The target is a TerD family protein from Gordonia.

Target sequence: MTTTPDRLAVITVAIEWDGARTPAGIDLDLAALVLGDDGTVLSDDYFAFFNQHDTPEKAVRLVGGNAHDPRESLTIDTLLLPPKAREVAIVVTVYDNADVFGRFEAATISAADSSCGALAEYSLSAGQPDVRALVYARLVLEDGKWRFRATAERHASLLSIASAFGVNT

Starting minibinder: SREEKLREALEKLREEMEKAFEEIIRGGKGEILMIFILRDVLKRVLREYKDYLRDEDLYRIRERYDELFEEFFERYKEYKERQ

Predicted starting complex, target first:
Amino acid sequence: MTTTPDRLAVITVAIEWDGARTPAGIDLDLAALVLGDDGTVLSDDYFAFFNQHDTPEKAVRLVGGNAHDPRESLTIDTLLLPPKAREVAIVVTVYDNADVFGRFEAATISAADSSCGALAEYSLSAGQPDVRALVYARLVLEDGKWRFRATAERHASLLSIASAFGVNT
Amino acid sequence: SREEKLREALEKLREEMEKAFEEIIRGGKGEILMIFILRDVLKRVLREYKDYLRDEDLYRIRERYDELFEEFFERYKEYKERQ
């Protein structure tokens, strides 16, 4: 029997937590890096983070997550990814570098695709209580198709992730 | 008072960002690292004052940071254009 996996189209990644039961002054950030075949970012413009919300073709877009719009989400439109893209690393980090996911009440990160539906949901506060920076997942181009891989790779910080993926820091 | 602590936090935010900016320029550091270093200043100020202030005060500190960041970012761009 031969099957063809569904194709991913537009992935939405969202974070949520119980703000009323979480200490004031800490927050979660989403980020993403579009990587080439050598495992490094295509250029600094392909690092979407708190100060750079869109990649050049707008395949990756970061929405919200500021004082006026606290809900943060990230979308990845696979059709808009540039031809050299081979991977998209999806990152979640704690805003305050002295804190960890365990300081948040009910912190979760989830991913869903416009065609395939729910892809993953993960408890940050329960699953990674002593961690402050995580490559949550990777989209990987395999056999001409984008595939979602939940990875939960631990890192020290967003800056260390950016540096490890070749961003000029 | 809470109001006094908020004023103190806002003054410290500018002061520390100015110090960090001067070191960024003196050290020849790039734009992305500057962005992270200036945000680190915000993180430290928020952590130092969080136990003295309410959430609305912390929001005002973040709002002030956005204003100051634009100021420092423009100064950085002008500095780089002269090089």
């Amino acid at each position: 029997m031969t099957t063809t996996p569904d194709r991913l189209a537009v992935i939405t990644v969202a974070i949520e937590w119980d703000g009323a039961r979480t200490p004031a002054g800490i927050d979660l950030d989403l980020a993403a890096l579009v990587l080439g075949d050598d495992g490094t970012v295509l250029s600094d413009d392909y690092f979407a983070f708190f100060n750079q919300h869109d990649t050049p073709e707008k395949a990756v877009r970061l929405v919200g997550g500021n004082a006026h719009d606290p809900r943060e989400s990230l979308t990845i439109d696979t059709l808009l990814l540039p031809p050299k893209a081979r991977e998209v690393a999806i990152v979640v980090t704690v805003y305050d570098n002295a804190d960890v996911f365990g300081r948040f009440e009910a912190a979760t990160i989830s991913a869903a695709d416009s065609s395939c539906g729910a892809l993953a949901e993960y408890s940050l506060s329960a699953g990674q209580p002593d961690v402050r920076a995580l490559v949550y997942a990777r989209l990987v181009l395999e056999d001409g198709k984008w595939r979602f891989r939940a990875t939960a790779e631990r890192h020290a910080s967003l800056l260390s992730i950016a540096s490890a993926f070749g961003v000029n820091t | 008072s809470r109001e006094e602590k908020l004023r103190e936090a806002l003054e410290k935010l500018r002061e520390e960002m100015e110090k960090a900016f001067e070191e960024i320029i003196r050290g020849g550091k790039g734009e992305i690292l500057m962005i992270f270093i200036l945000r680190d200043v915000l993180k430290r100020v928020l952590r130092e004052y969080k136990d003295y202030l309410r959430d609305e005060d912390l929001y005002r500190i973040r709002e002030r940071y956005d204003e100051l960041f634009e100021e420092f970012f423009e100064r950085y761009k002008e500095y780089k254009e002269r090089q």

All structures and effects on binding described here come from computation, not experiment.

## Step 1: Ile32→Tyr/Lys43→Leu

The binder mutations Ile32→Tyr/Lys43→Leu weaken predicted affinity. In the starting design, these helix 2 residues rest against the target, Ile32 on Asp44 and Val167, and Lys43 on Tyr95. The variant cannot be placed reliably, so its contacts are unknown, and this step cannot separate the mutations' effects.

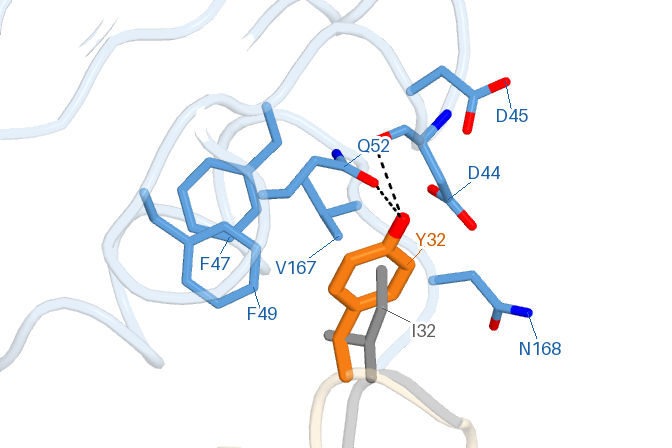
Ile32→Tyr near target Asp44, Phe47 and Val167, with the old side chain gray, the new one orange and target residues blue. Dashes in these pictures mark polar contacts in a single prediction; a bond that most other predictions lack is treated as absent in the text.

## Step 2: Arg47→Lys/Tyr59→Trp

Following Arg47→Lys/Tyr59→Trp, modelled binding is essentially unchanged. Lys47 loses arginine's salt bridge to target Asp96. On helix 3, Trp59 lies against target Asn66, Ala67 and Pro70, whereas tyrosine only grazed His68. A loss and a gain may cancel, and the starting design stays.

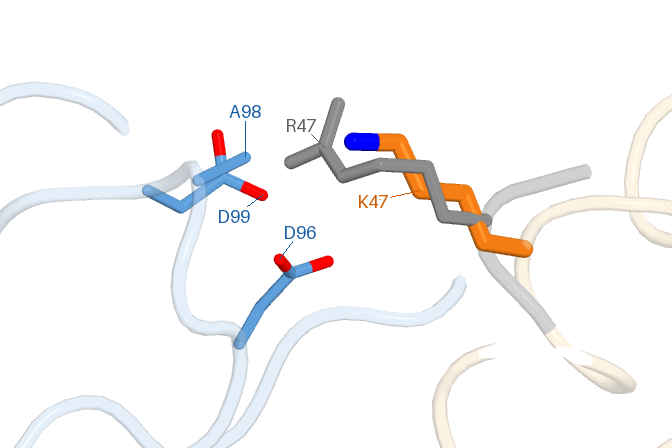
Arg47→Lys beside target Asp96, Ala98 and Asp99.

## Step 3: Gly30→Ser/Ile35→His

Gly30→Ser/Ile35→His makes no real difference to predicted complex formation. Ser30, in a binder loop, adds a hydrogen bond to the backbone of target Asn168. His35, on helix 2, keeps isoleucine's contacts with target Phe49 and Asn51 and hydrogen-bonds to the latter, but leaves Phe50. The new bonds may only repay the cost of shedding water.

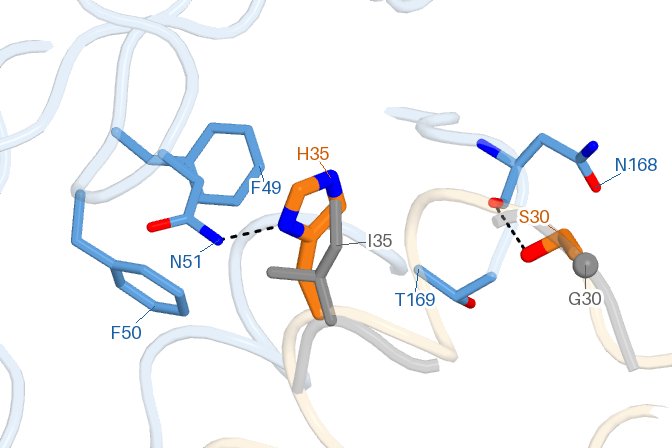
Gly30→Ser/Ile35→His with target Phe49, Phe50, Asn51, Asn168 and Thr169.

## Step 4: Ile35→Lys

The Ile35→Lys variant is predicted to associate more readily than the starting design. Lysine also leaves target Phe50 but stays against Phe49 and Asn51, adding a backbone hydrogen bond to Asn51 and a hydrogen bond to Gln52. Its long carbon chain and polar tip seem to suit this mixed surface. Elsewhere, binder Arg62 forms a salt bridge with target Asp27, and binder Tyr65 meets and hydrogen-bonds to Asn51. Lys35 is carried forward.

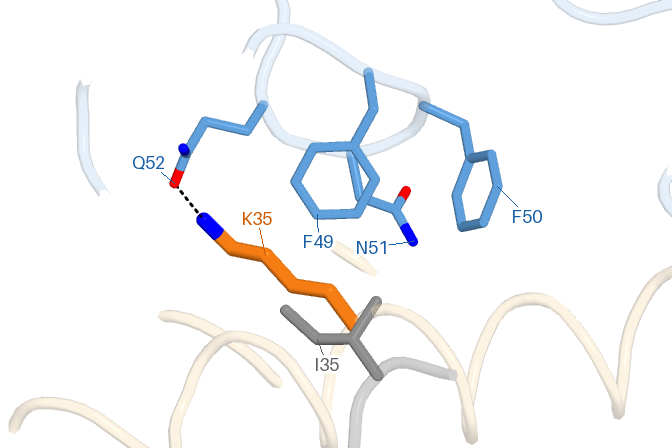
Ile35→Lys beside target Phe49, Asn51 and Gln52.

## Step 5: Lys35→Gln

With Lys35→Gln, computed affinity is far lower than that of the best design so far. Glutamine still touches target Phe49 and Asn51, but lysine's hydrogen bonds disappear, as does binder Tyr65's hold on Asn51. Polarity alone appears insufficient, perhaps because glutamine is shorter and uncharged.

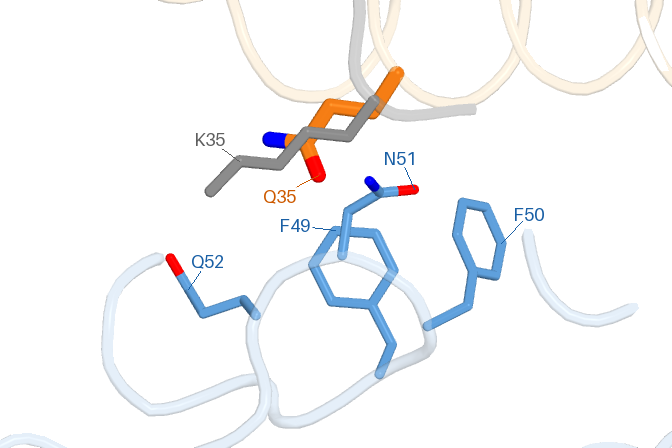
Lys35→Gln beside target Phe49, Asn51 and Gln52.

## Step 6: Tyr59→Trp

Tyr59→Trp on its own improves predicted affinity. In the Lys35 design, tyrosine already lies along the target loop at Gly65, Asn66 and Ala67. The larger indole keeps these contacts and reaches Pro70, probably burying more surface. Step 2 may have hidden this benefit through its second mutation or its different background. Trp59 is kept.

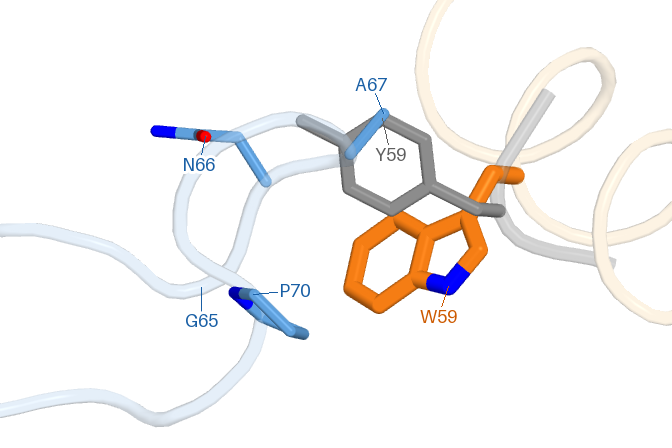
Tyr59→Trp against target Gly65, Asn66, Ala67 and Pro70.

## Step 7: Lys35→Phe

After Lys35→Phe, the complex shows impaired binding in the model. The ring retains contact with target Phe49 and Asn51, but the hydrogen bonds to Asn51 and Gln52 are gone. Nonpolar contact apparently cannot replace them.

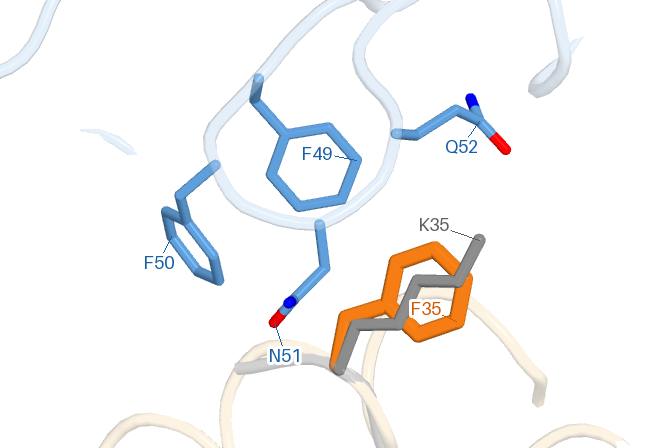
Lys35→Phe beside target Phe49, Asn51 and Gln52.

## Step 8: Arg47→Leu/Phe69→Leu

Arg47→Leu/Phe69→Leu brings no clear change in computed binding. Leu47 gives up the salt bridge to target Asp96 and merely brushes Ala24, while Leu69 preserves phenylalanine's contact with target Asn51. Binder Trp59 slips off Pro70, but binder Arg39 and Asp40 gain polar contacts with target Asp27 and Tyr95 respectively, which may compensate. Neither mutation is retained.

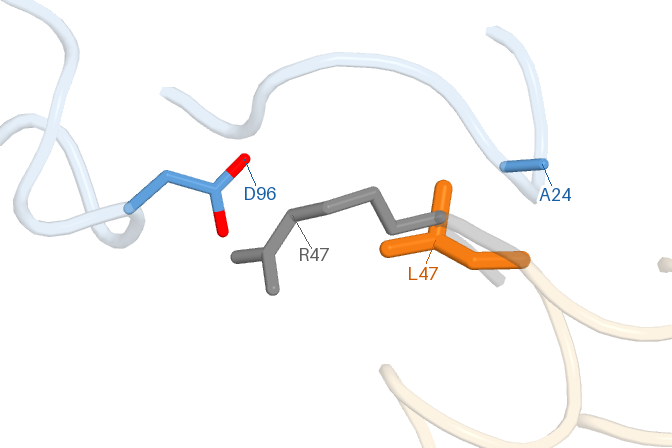
Arg47→Leu with target Ala24 and Asp96.

## Step 9: Phe36→Ala/Leu42→Ile

The Phe36→Ala/Leu42→Ile variant is expected to associate much less readily than the best design so far. Binder Phe36 fills a hydrophobic patch formed by target Phe47, Phe49, Phe50, Leu158 and Leu159, and alanine reaches only Leu159. Ile42 gains contact with Phe50, where leucine only skimmed Tyr95. Binder Arg62 loses its bridge to target Asp27, while binder Lys43 pairs with Asp27 and Asp29. The emptied patch is the likeliest cause, though neither mutation is tested alone.

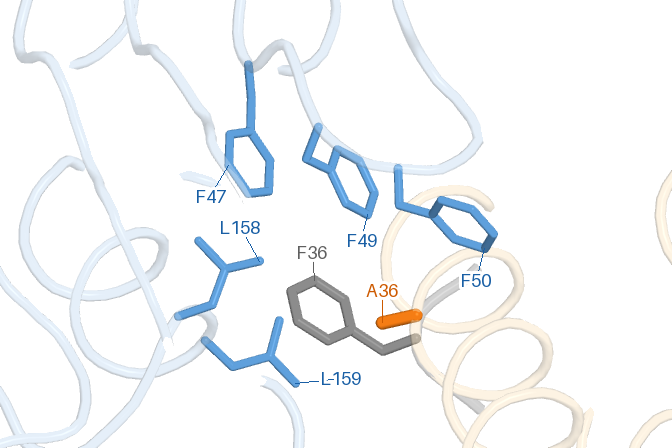
Phe36→Ala amid target Phe47, Phe49, Phe50, Leu158 and Leu159.

## Step 10: Lys19→Arg

For Lys19→Arg, predicted affinity is about the same. This helix 1 position makes no lasting contact with the target before or after the mutation, and its charge is conserved.

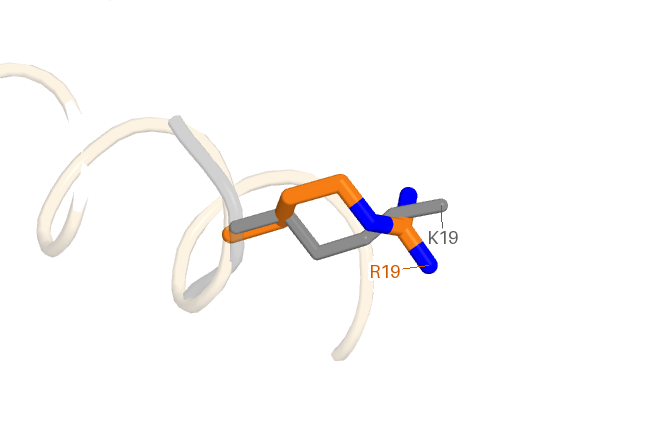
Lys19→Arg, with no target residue close enough to draw.

## Step 11: Lys50→Glu

Lys50→Glu leaves computed affinity much as it is. Both side chains, on helix 2, only graze target Ala24 and Gly25. Neither has a charged partner there, which probably explains why the reversal is tolerated.

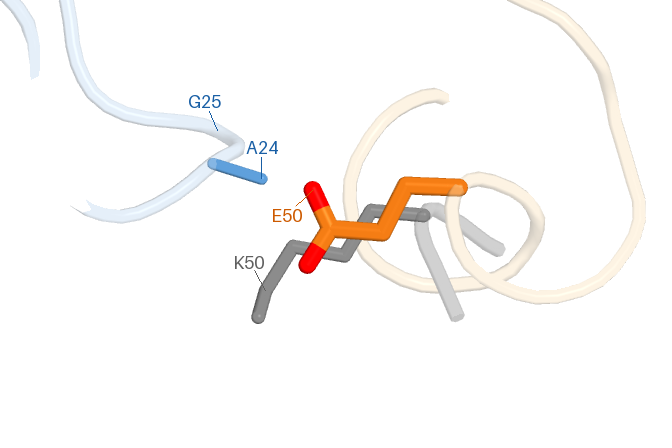
Lys50→Glu near target Ala24 and Gly25.

## Step 12: Ile32→Tyr

Following Ile32→Tyr alone, modelled binding is severely impaired. In the best design so far, isoleucine nestles among target Asp44, Phe47, Phe49 and Val167. With tyrosine, as in step 1, no dependable bound arrangement emerges. The site is probably too tight for the ring, and this mutation could account for the earlier loss too.

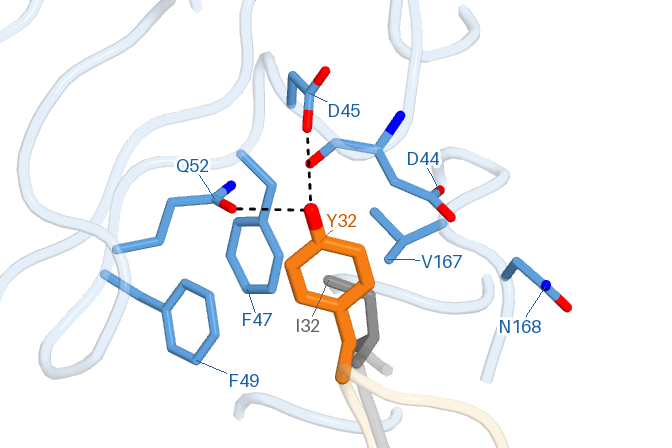
Ile32→Tyr among target Asp44, Phe47, Phe49 and Val167.

## Step 13: Glu31→Arg/Lys35→His

Glu31→Arg/Lys35→His causes a large loss in predicted complex formation. Where glutamate hardly met target Gln52, Arg31 hydrogen-bonds to it and forms a salt bridge with Asp45. His35 remains against Phe49 and Asn51 but lacks lysine's hydrogen bonds. Steps 5 and 7 make position 35 the main suspect, although a cost from Arg31 cannot be excluded.

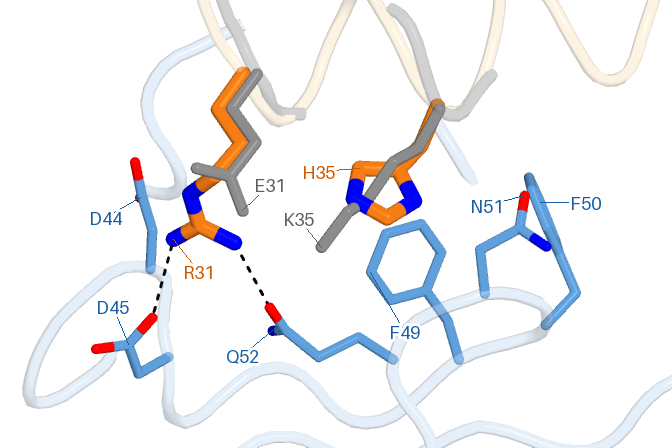
Glu31→Arg/Lys35→His near target Asp45, Phe49, Asn51 and Gln52.

## Step 14: Lys43→Tyr

The Lys43→Tyr variant is predicted to associate about as readily as the best design so far. Tyrosine keeps contact with target Tyr95 and trades lysine's hydrogen bond to that residue's backbone for one to Asp27. Binder Asp40 gains hydrogen bonds to Tyr95, and binder Leu46 settles against target Ala24. The exchange seems even, and Lys43 stays.

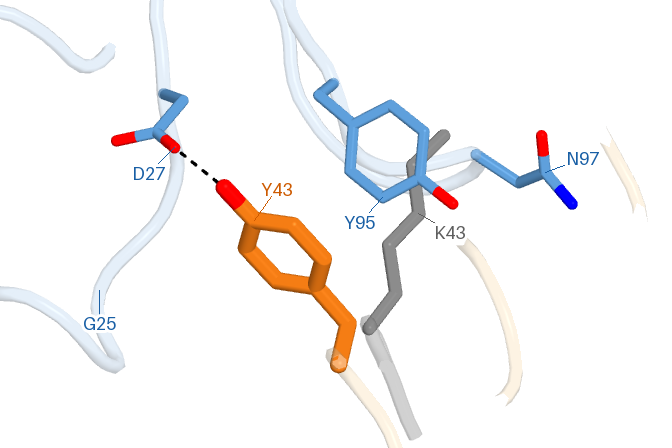
Lys43→Tyr with target Gly25, Asp27 and Tyr95.

## Step 15: Glu31→Ile

With Glu31→Ile, expected affinity is roughly level. Glutamate's faint contact with target Gln52 vanishes, and isoleucine finds no partner. Elsewhere, binder Arg39, Asp40 and Lys43 gain polar contacts, while Arg47 loses target Asp96 and Trp59 loses Pro70. Glu31 itself appears to contribute little.

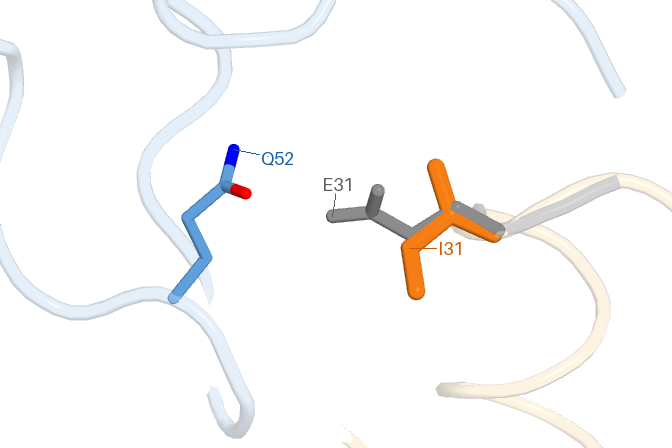
Glu31→Ile near target Gln52.

## Step 16: Leu46→Ile

Leu46→Ile has no clear effect on predicted affinity. Leucine lightly touches target Tyr95, and isoleucine just as lightly touches Tyr95 and Gly25. Branching probably matters little in so loose a contact.

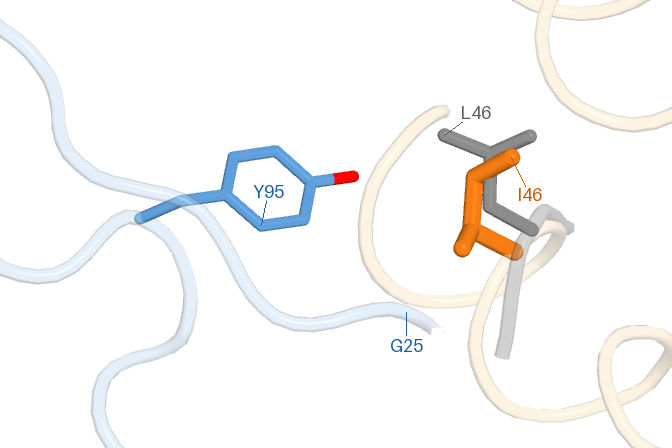
Leu46→Ile near target Gly25 and Tyr95.

## Step 17: Phe69→Tyr

After Phe69→Tyr, the complex shows about the same computed binding. Either ring on helix 3 leans on target Asn51, and the added hydroxyl finds no hydrogen-bond partner on the target. Binder Lys35 gains contacts with Gln52 and the Asn51 backbone, to no evident benefit. Phe69 stays.

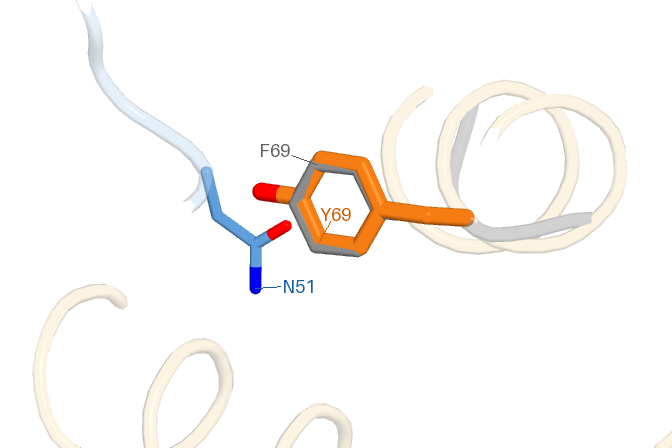
Phe69→Tyr beside target Asn51.

## Step 18: Gly30→Pro/Tyr52→Val

Gly30→Pro/Tyr52→Val yields a gain in predicted complex formation. Glycine had no steady partner, whereas Pro30 rests against target Asn168 and Thr169 and may stiffen the loop before helix 2. Binder position 52, also in a loop, has no stable target contact with either side chain. Binder Arg39 and Lys43 gain salt bridges to target Asp27, and Asp40 hydrogen-bonds to Tyr95. Proline offers the more direct explanation, but its effect is not isolated. Both mutations are kept.

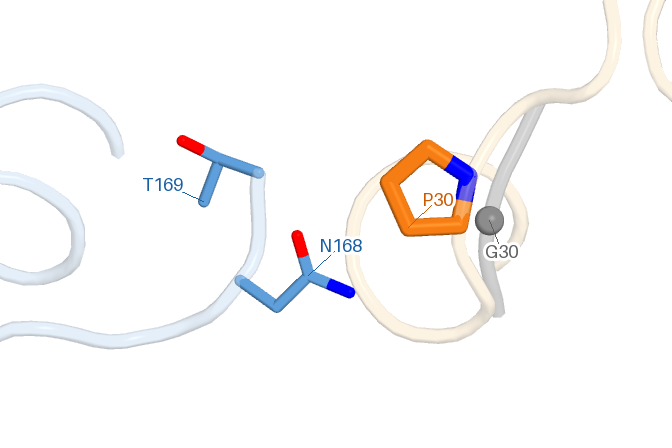
Gly30→Pro beside target Asn168 and Thr169.

## The resulting design

The best design overall carries Gly30→Pro/Ile35→Lys/Tyr52→Val/Tyr59→Trp. Its interface is modelled with confidence, and it is predicted to bind far better than the starting design.

Final sequence: SREEKLREALEKLREEMEKAFEEIIRGGKPEILMKFILRDVLKRVLREYKDVLRDEDLWRIRERYDELFEEFFERYKEYKERQ

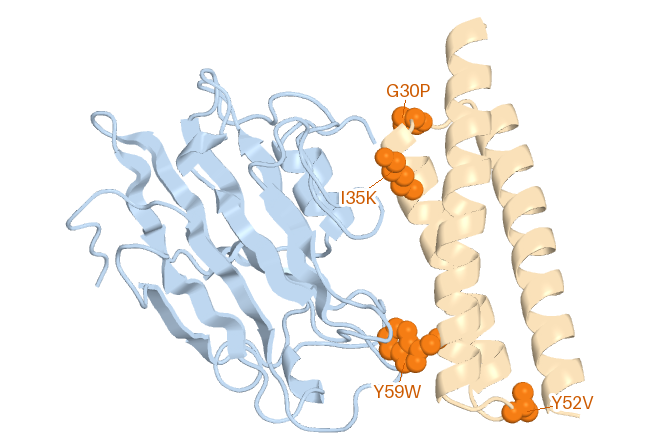
The whole final complex, with the target pale blue, the binder pale orange and side chains that differ from the start as orange spheres.

## What this target wants

The predictions favor a hydrophobic anchor on binder helix 2: compact Ile32 near target Phe47, Phe49 and Val167, and aromatic Phe36 in the patch extending to Phe50, Leu158 and Leu159. Beside it, they favor lysine at 35, which spans target Phe49 and bonds to Asn51 and Gln52. Tryptophan at 59 suits the target loop from Gly65 to Pro70, and proline at 30, paired with Val52, suits the target's C-terminal end.

Binder Arg39, Lys43, Arg47 and Arg62 complement the acidic target residues Asp27, Asp29 and Asp96, although variants changed at 43 or 47 can hold their predicted affinity. Positions 19, 31, 46, 50 and 69 also tolerate some substitution. The predictions argue against tyrosine at 32, against replacing Lys35 and, less directly, against shrinking Phe36. An added hydrogen bond or salt bridge does not by itself assure better predicted binding.